The target is phosphopantetheine adenylyltransferase from Actinomycetota.

Target sequence: MAVAFYPGSFDPFHLGHLDVVEQAVSLFGELVIGVMHNPAKPSGMFNPEERAELIRESTVHLGNAVCVATYEGLTVEVAARINASMIVKSARTGADFEIEQQMAHTNNAATGIETVLLFSRPERSFISSTYIRQFANYAGPIKTPMVPAPVLKALIAKQSKGAK

Starting binder sequence: SRERAEGIVYVVLRPVPPDESPAPDGTQLTRVTVRSPNERLARERFERLAREAAERGIESDAERNPVPLAPSDGSILARVFLN

All structures and binding outcomes described here are computed, and none has been measured.

## Variant 1: positions 11 and 13

Changing binder Val11 to Phe and Leu13 to Glu is predicted to destabilize the complex relative to the starting design, which remains the reference. Both positions lie in the binder's first strand and keep their backbone hydrogen bonds to target Leu117 and Thr115, respectively. The pose shifts, and although Phe11 adds packing against target Glu100 and Leu117, Glu13 loses the contact that leucine makes with target Phe97. A carboxylate probably suits this nonpolar patch poorly.

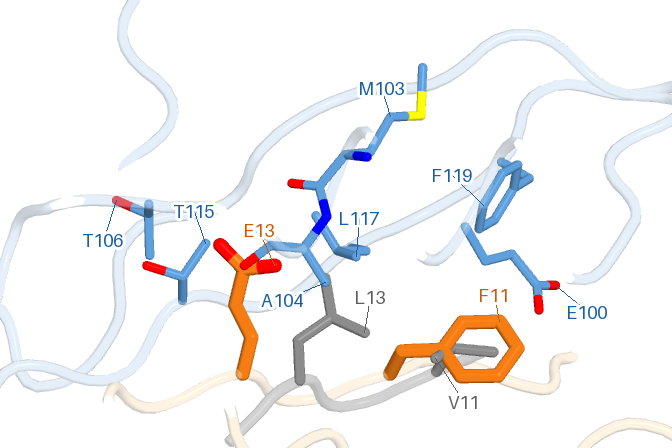
Val11 to Phe and Leu13 to Glu near target Glu100, Ala104, Thr115, Leu117 and Phe119, with old side chains gray, new ones orange and target residues blue. These views use one predicted model apiece and draw its polar contacts as dashes; the text counts only contacts that most of the models share.

## Variant 2: positions 45 and 81

With Arg45 to Ser and Phe81 to Tyr, the predicted effect is neutral, and the reference stands. Arg45, in the binder's first helix, only grazes target Phe119, so serine gives up little. Position 81, in the second helix, hydrogen-bonds to target Gln102 through its backbone, as tyrosine also does.

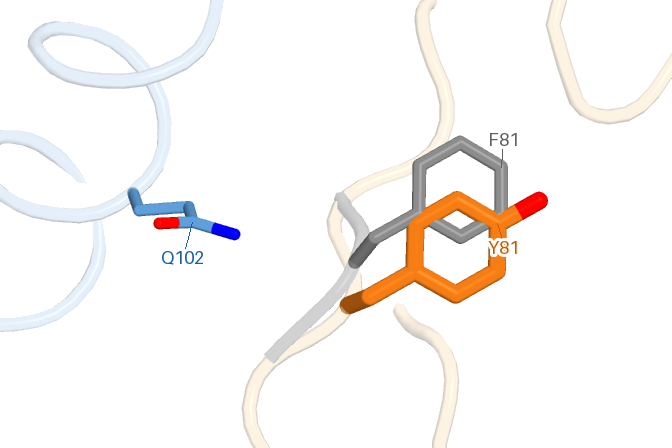
Phe81 to Tyr beside target Gln102.

## Variant 3: positions 56 and 81

Arg56 to Lys with Phe81 to Val is about level with the reference by the score and is not retained. Neither basic residue at binder position 56 holds a contact with the target. Val81 preserves the backbone bond to target Gln102, suggesting that the aromatic ring is dispensable in this pose.

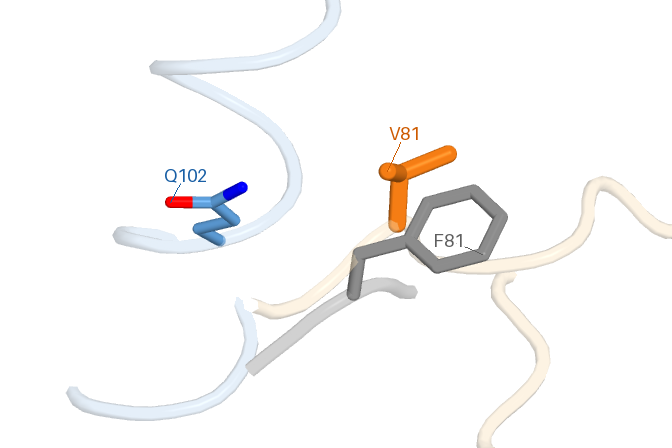
Phe81 to Val beside target Gln102.

## Variant 4: positions 13, 58 and 80

The combination of Leu13 to Thr, Ile58 to His and Val80 to Thr is expected to be a much weaker binder, and it cannot be placed reliably on the target. In the reference, binder Leu13 rests against target Phe97, Ala104 and Leu117, and binder Val80 against target Gln101, Gln102 and His105, while loop residue 58 has no stable contact. Making both packing residues more polar plausibly costs nonpolar contact.

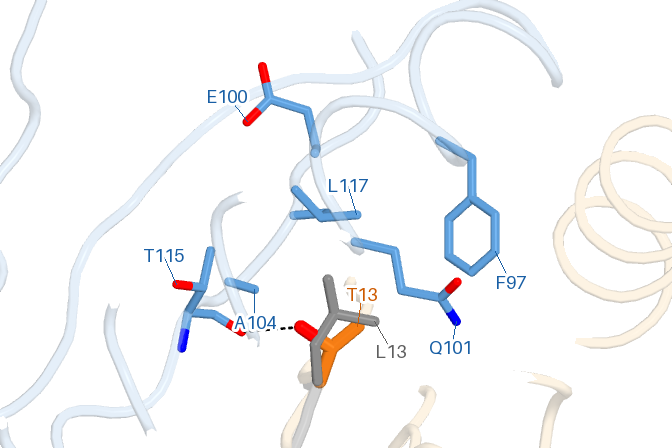
Leu13 to Thr among target Phe97, Ala104, Thr115 and Leu117.

## Variant 5: positions 11, 13 and 79

For Val11 to Asp, Leu13 to His and Arg79 to Ala, the predicted effect is strongly negative, again without a dependable pose. The strand substitutions put a charge where valine meets target Phe119 and a polar ring where leucine meets target Leu117, and either could be costly to bury. Binder Arg79 bonds to target Gln101 through its backbone, which alanine could in principle also do.

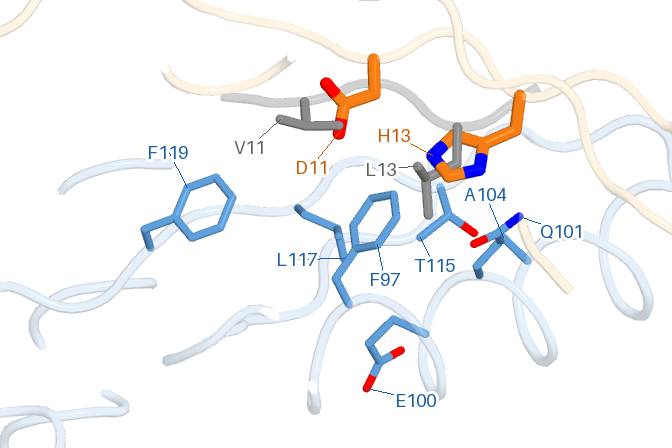
Val11 to Asp and Leu13 to His near target Phe97, Leu117 and Phe119, with the variant laid onto the reference pose.

## Variant 6: positions 8, 13 and 58

Together, Ile8 to Trp, Leu13 to Val and Ile58 to Arg are far inferior by the score, and the binding mode is uncertain. Tryptophan may crowd the site where binder loop residue Ile8 meets target Gln23 and Leu27. Valine keeps position 13 nonpolar but shortens its reach. These possibilities cannot be separated from each other or from the new charge at position 58.

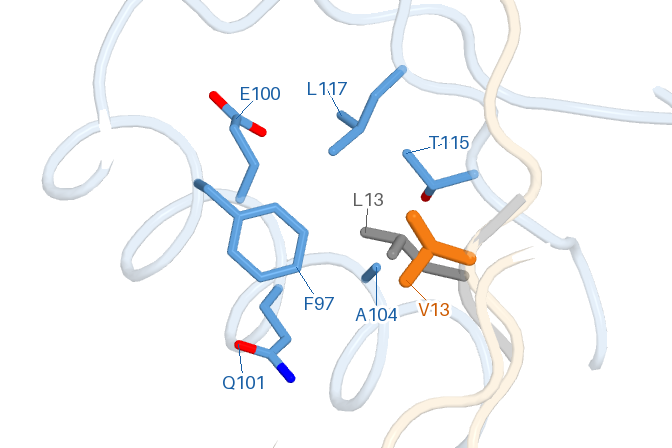
Leu13 to Val among target Phe97, Ala104, Thr115 and Leu117.

## Variant 7: positions 3 and 32

Glu3 to Pro and Val32 to Ile are predicted to stabilize the complex, and this variant becomes the reference. Glu3, in the binder's N-terminal loop, has no lasting contact, whereas Pro3 lies against target Glu22 and Gln23 and forms a backbone hydrogen bond to target Ser26. Proline may help by stiffening the loop and removing an acid near Glu22. In the binder's second strand, Ile32 keeps valine's contact with target Phe97 and may share in the gain.

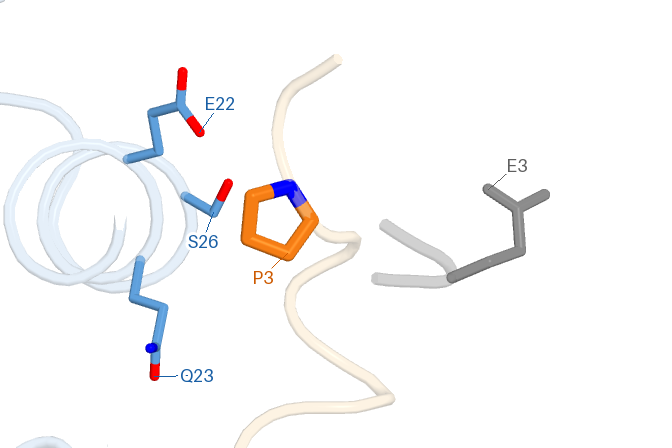
Glu3 to Pro beside target Glu22, Gln23 and Ser26, with the old binder laid onto the new pose.

## Variant 8: positions 13 and 49

Leu13 to Thr with Leu49 to Val is expected to give a weaker binder than the new reference. Thr13 keeps the backbone bond to target Thr115 but loses leucine's packing against target Glu100, Ala104, Thr115 and Leu117. In the binder's first helix, Val49 no longer reaches target Phe97. Both side chains appear too short, and strand pairing alone seems unable to compensate.

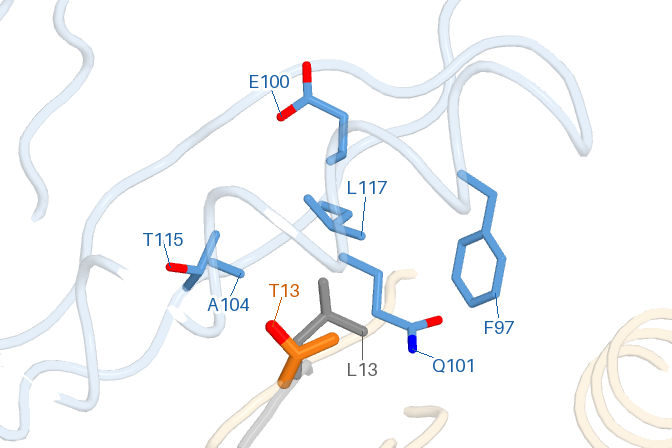
Leu13 to Thr among target Glu100, Ala104, Thr115 and Leu117.

## Variant 9: positions 13 and 81

Substituting Leu13 to Trp and Phe81 to His is predicted to destabilize the complex severely, leaving no trustworthy pose. Binder Phe81 makes only marginal contact with target Gln102 and has tolerated other replacements, so position 13 is the likelier cause. An indole may be too large for the space beside target Ala104 and Leu117.

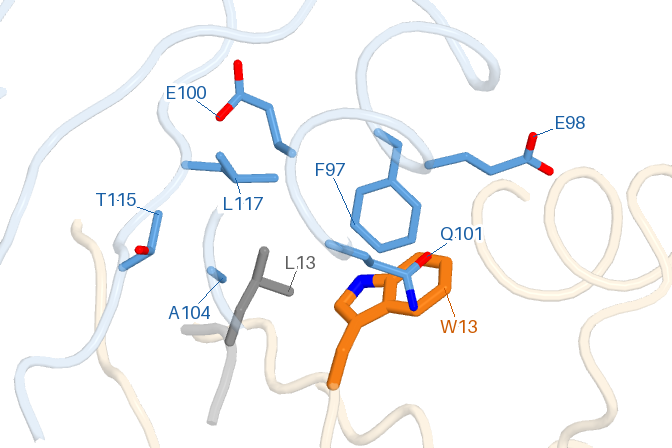
Leu13 to Trp near target Phe97, Ala104 and Leu117, with the variant laid onto the reference pose.

## Variant 10: positions 7, 74 and 75

The variant carrying Gly7 to Glu, Gly74 to Ser and Ser75 to Glu is markedly inferior by the score. The pose moves, yet neither binder loop position 7 nor second-helix positions 74 and 75 engage the target consistently, before or after. The contacts do not explain the loss.

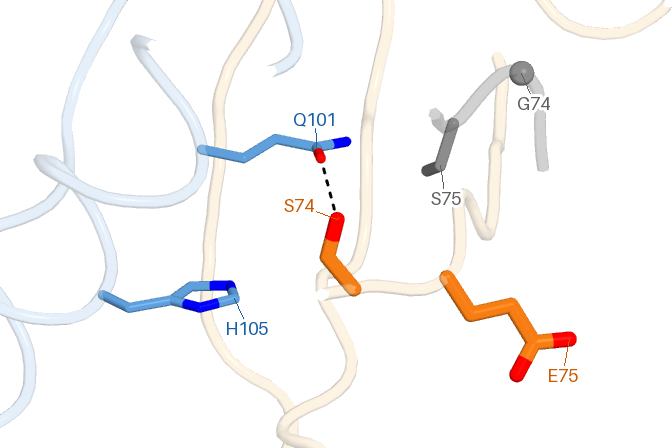
Gly74 to Ser and Ser75 to Glu with target Gln101 and His105, the old binder laid onto the new pose.

## Variant 11: positions 11, 29 and 45

Val11 to Pro, Leu29 to Lys and Arg45 to Met have a large negative predicted effect, and no pose is well supported. Proline lacks an amide hydrogen and fits strands poorly, so it probably disrupts the pairing of binder position 11 with target Leu117. Binder Arg45 touches target Phe119 in this reference and may also matter, whereas loop residue Leu29 has no regular partner on the target.

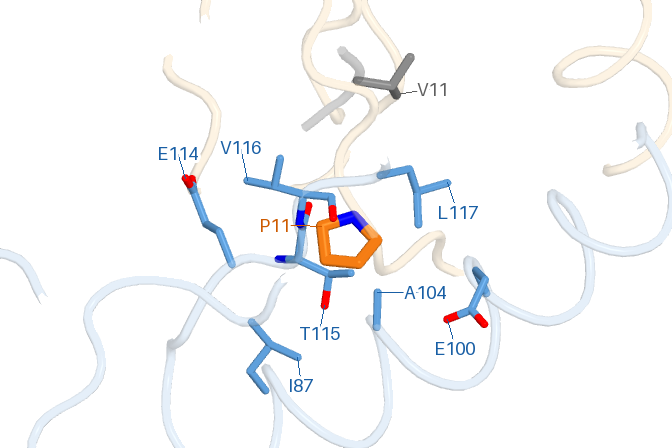
Val11 to Pro near target Thr115, Val116 and Leu117, with the variant laid onto the reference pose.

## Variant 12: positions 11, 74 and 75

With Val11 to Leu, Gly74 to Ser and Ser75 to Glu, the design is expected to be a stronger binder and becomes the reference. Leu11 retains the backbone bond to target Leu117 and the packing against target Phe119. In a shifted pose, binder Ser74 hydrogen-bonds to the backbone of target Gly94 and lies against target Gly94, Phe97 and Glu98, while binder Leu77 also reaches Phe97. Glu75 forms no persistent contact.

The same helix substitutions appear in variant 10, so their value seems to depend on context. Glu7 may be harmful there, Leu11 may enable the new pose here, or both.

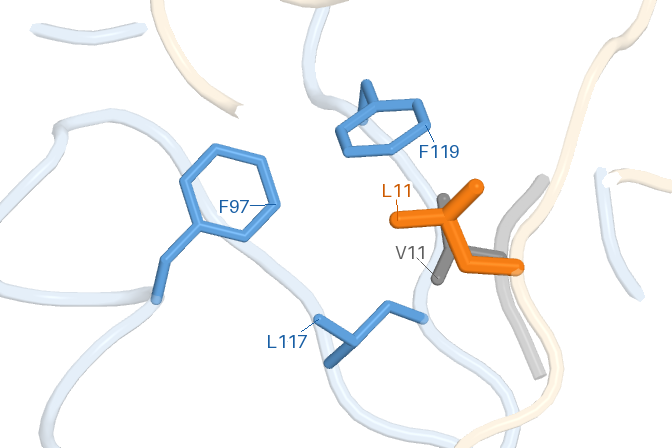
Val11 to Leu beside target Phe97, Leu117 and Phe119.

## Variant 13: positions 2 and 79

Arg2 to Pro combined with Arg79 to Glu is far inferior by the score. In the N-terminal loop, Pro2 keeps arginine's contact with target Leu62 but not those with target Glu22 and Val25. Binder position 79 has no stable target contact with either residue, yet the pose shifts and binder Ser74 loses target Gly94 and Phe97. The charge reversal may disturb the second helix indirectly.

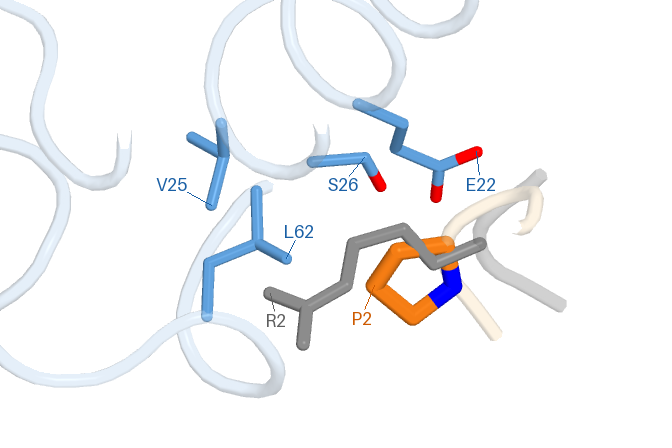
Arg2 to Pro near target Glu22, Val25, Ser26 and Leu62.

## Variant 14: positions 12 and 14

Val12 to Arg and Arg14 to Val, an exchange within the first strand, are predicted to destabilize the complex greatly. The salt bridge to target Glu114 passes from binder position 14 to 12, but the pose changes, separating binder Leu13 from target Ala104 and binder Pro15 from target His105. The placement of the charge apparently matters as well as its presence.

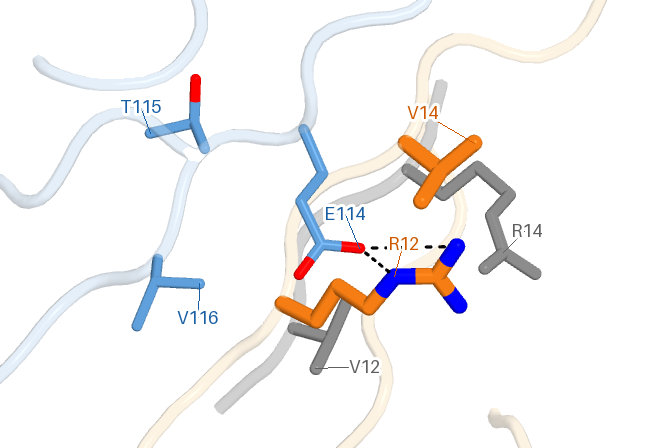
Val12 to Arg and Arg14 to Val beside target Glu114, Thr115 and Val116.

## Variant 15: positions 14 and 30

A much weaker binder is expected from Arg14 to Asn and Thr30 to Ala. The short, neutral Asn14 cannot form the salt bridge and only brushes target Met103, Asn108 and Glu114. In the second strand, Ala30 lacks threonine's hydroxyl and loses the hydrogen bond to target His105, meeting target Met103 instead. The pose shifts, and either lost polar interaction could be responsible.

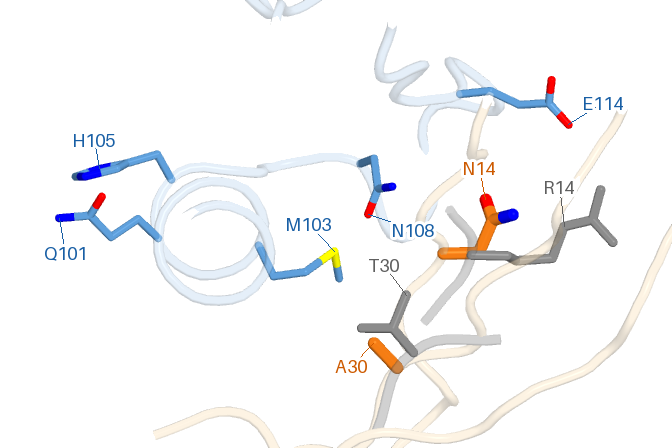
Arg14 to Asn and Thr30 to Ala near target Met103, His105, Asn108 and Glu114.

## Variant 16: positions 71, 78 and 81

The predicted effect of Pro71 to Trp, Ala78 to Val and Phe81 to Tyr is negative. In the reference, these binder residues touch target Gln102, Phe97 and Phe119, respectively, and none of these contacts survives in the altered pose. Larger side chains in the loop and second helix may prevent close seating. Tyr81 is tolerated in variant 2, but there the position has a different partner.

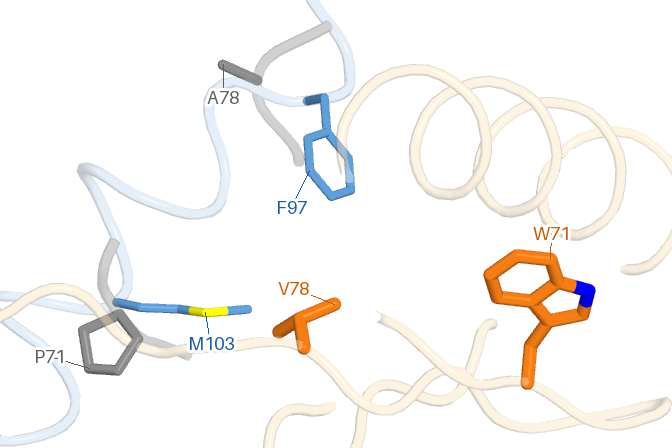
Pro71 to Trp and Ala78 to Val near target Phe97 and Met103, with the old binder laid onto the new pose.

## Variant 17: positions 11, 28 and 82

Leu11 to Phe, Gln28 to Asn and Leu82 to Tyr make a design that is inferior by the score. Phe11 keeps its pairing and adds contact with target Phe97, but binder Ser74 loses its hold on that residue and on target Gly94. In the binder's loops, the shorter Asn28 touches target His105 without glutamine's hydrogen bond, and Tyr82 gives up leucine's packing against target Arg92, Thr93, Phe97 and Phe119. These losses plausibly outweigh the added aromatic contact.

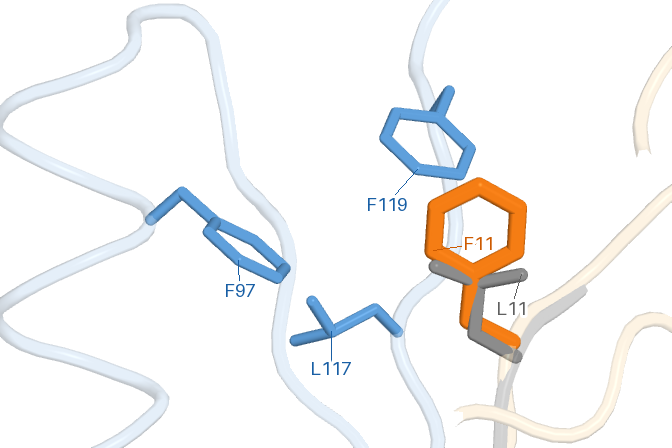
Leu11 to Phe beside target Phe97, Leu117 and Phe119.

## Variant 18: positions 2 and 66

Arg2 to Pro with Pro66 to Asp is superior by the score and becomes the reference. Pro2 again touches only target Leu62, and position 66, in the binder's third strand, has no stable contact before or after, so the contacts do not account for the gain. Because Pro2 is accommodated here, Arg79 to Glu is the likelier source of the loss in variant 13.

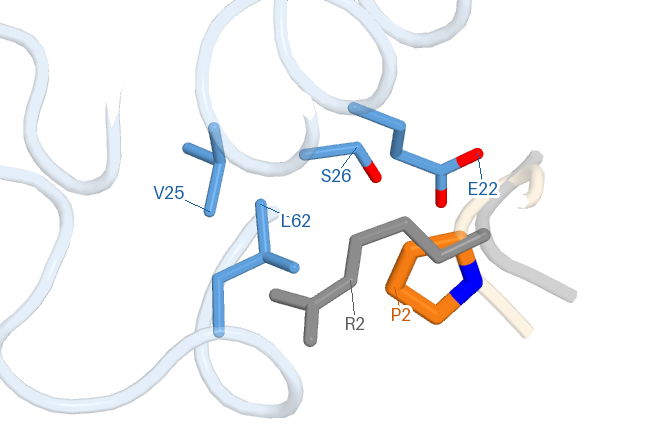
Arg2 to Pro near target Glu22, Val25, Ser26 and Leu62.

## What the predictions favor

The best design is variant 18, which is far superior to the start by the score and has a confidently predicted interface. It carries Arg2 to Pro, Glu3 to Pro, Val11 to Leu, Val32 to Ile, Pro66 to Asp, Gly74 to Ser and Ser75 to Glu.

Final binder sequence: SPPRAEGIVYLVLRPVPPDESPAPDGTQLTRITVRSPNERLARERFERLAREAAERGIESDAERNDVPLAPSDSEILARVFLN

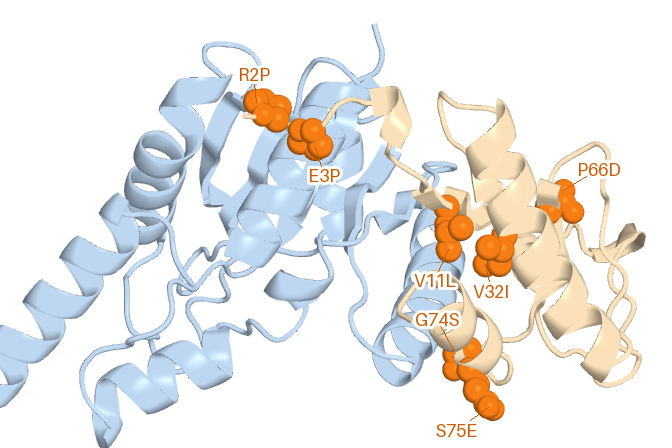
The final complex, with the target pale blue, the binder pale orange and side chains that differ from the start as orange spheres.

The predictions favor a binder strand that pairs with target Thr115 and Leu117 and presents medium-sized aliphatic side chains, with leucine at both 11 and 13. Every variant replacing Leu13 is inferior, although always alongside other substitutions. Polar support comes from binder Arg14 at target Glu114, and from binder Thr30 and Gln28 at target His105.

On one flank, binder Pro3, Ile8 and Tyr10 cover the target surface around Gln23, Ser26, Leu27 and Phe28, the last two positions supplying nonpolar bulk. On the other, the models favor small residues at binder positions 74 and 78, with serine bonding to target Gly94, and hydrophobic Leu77, Phe81 and Leu82 against target Phe97 and Phe119.

The predictions argue against proline, charge or bulky rings at binder positions 11 and 13, a shortened side chain at 13, moving or removing the charge at 14, an acid at 79, and larger residues where the second helix and its adjoining loops meet the target.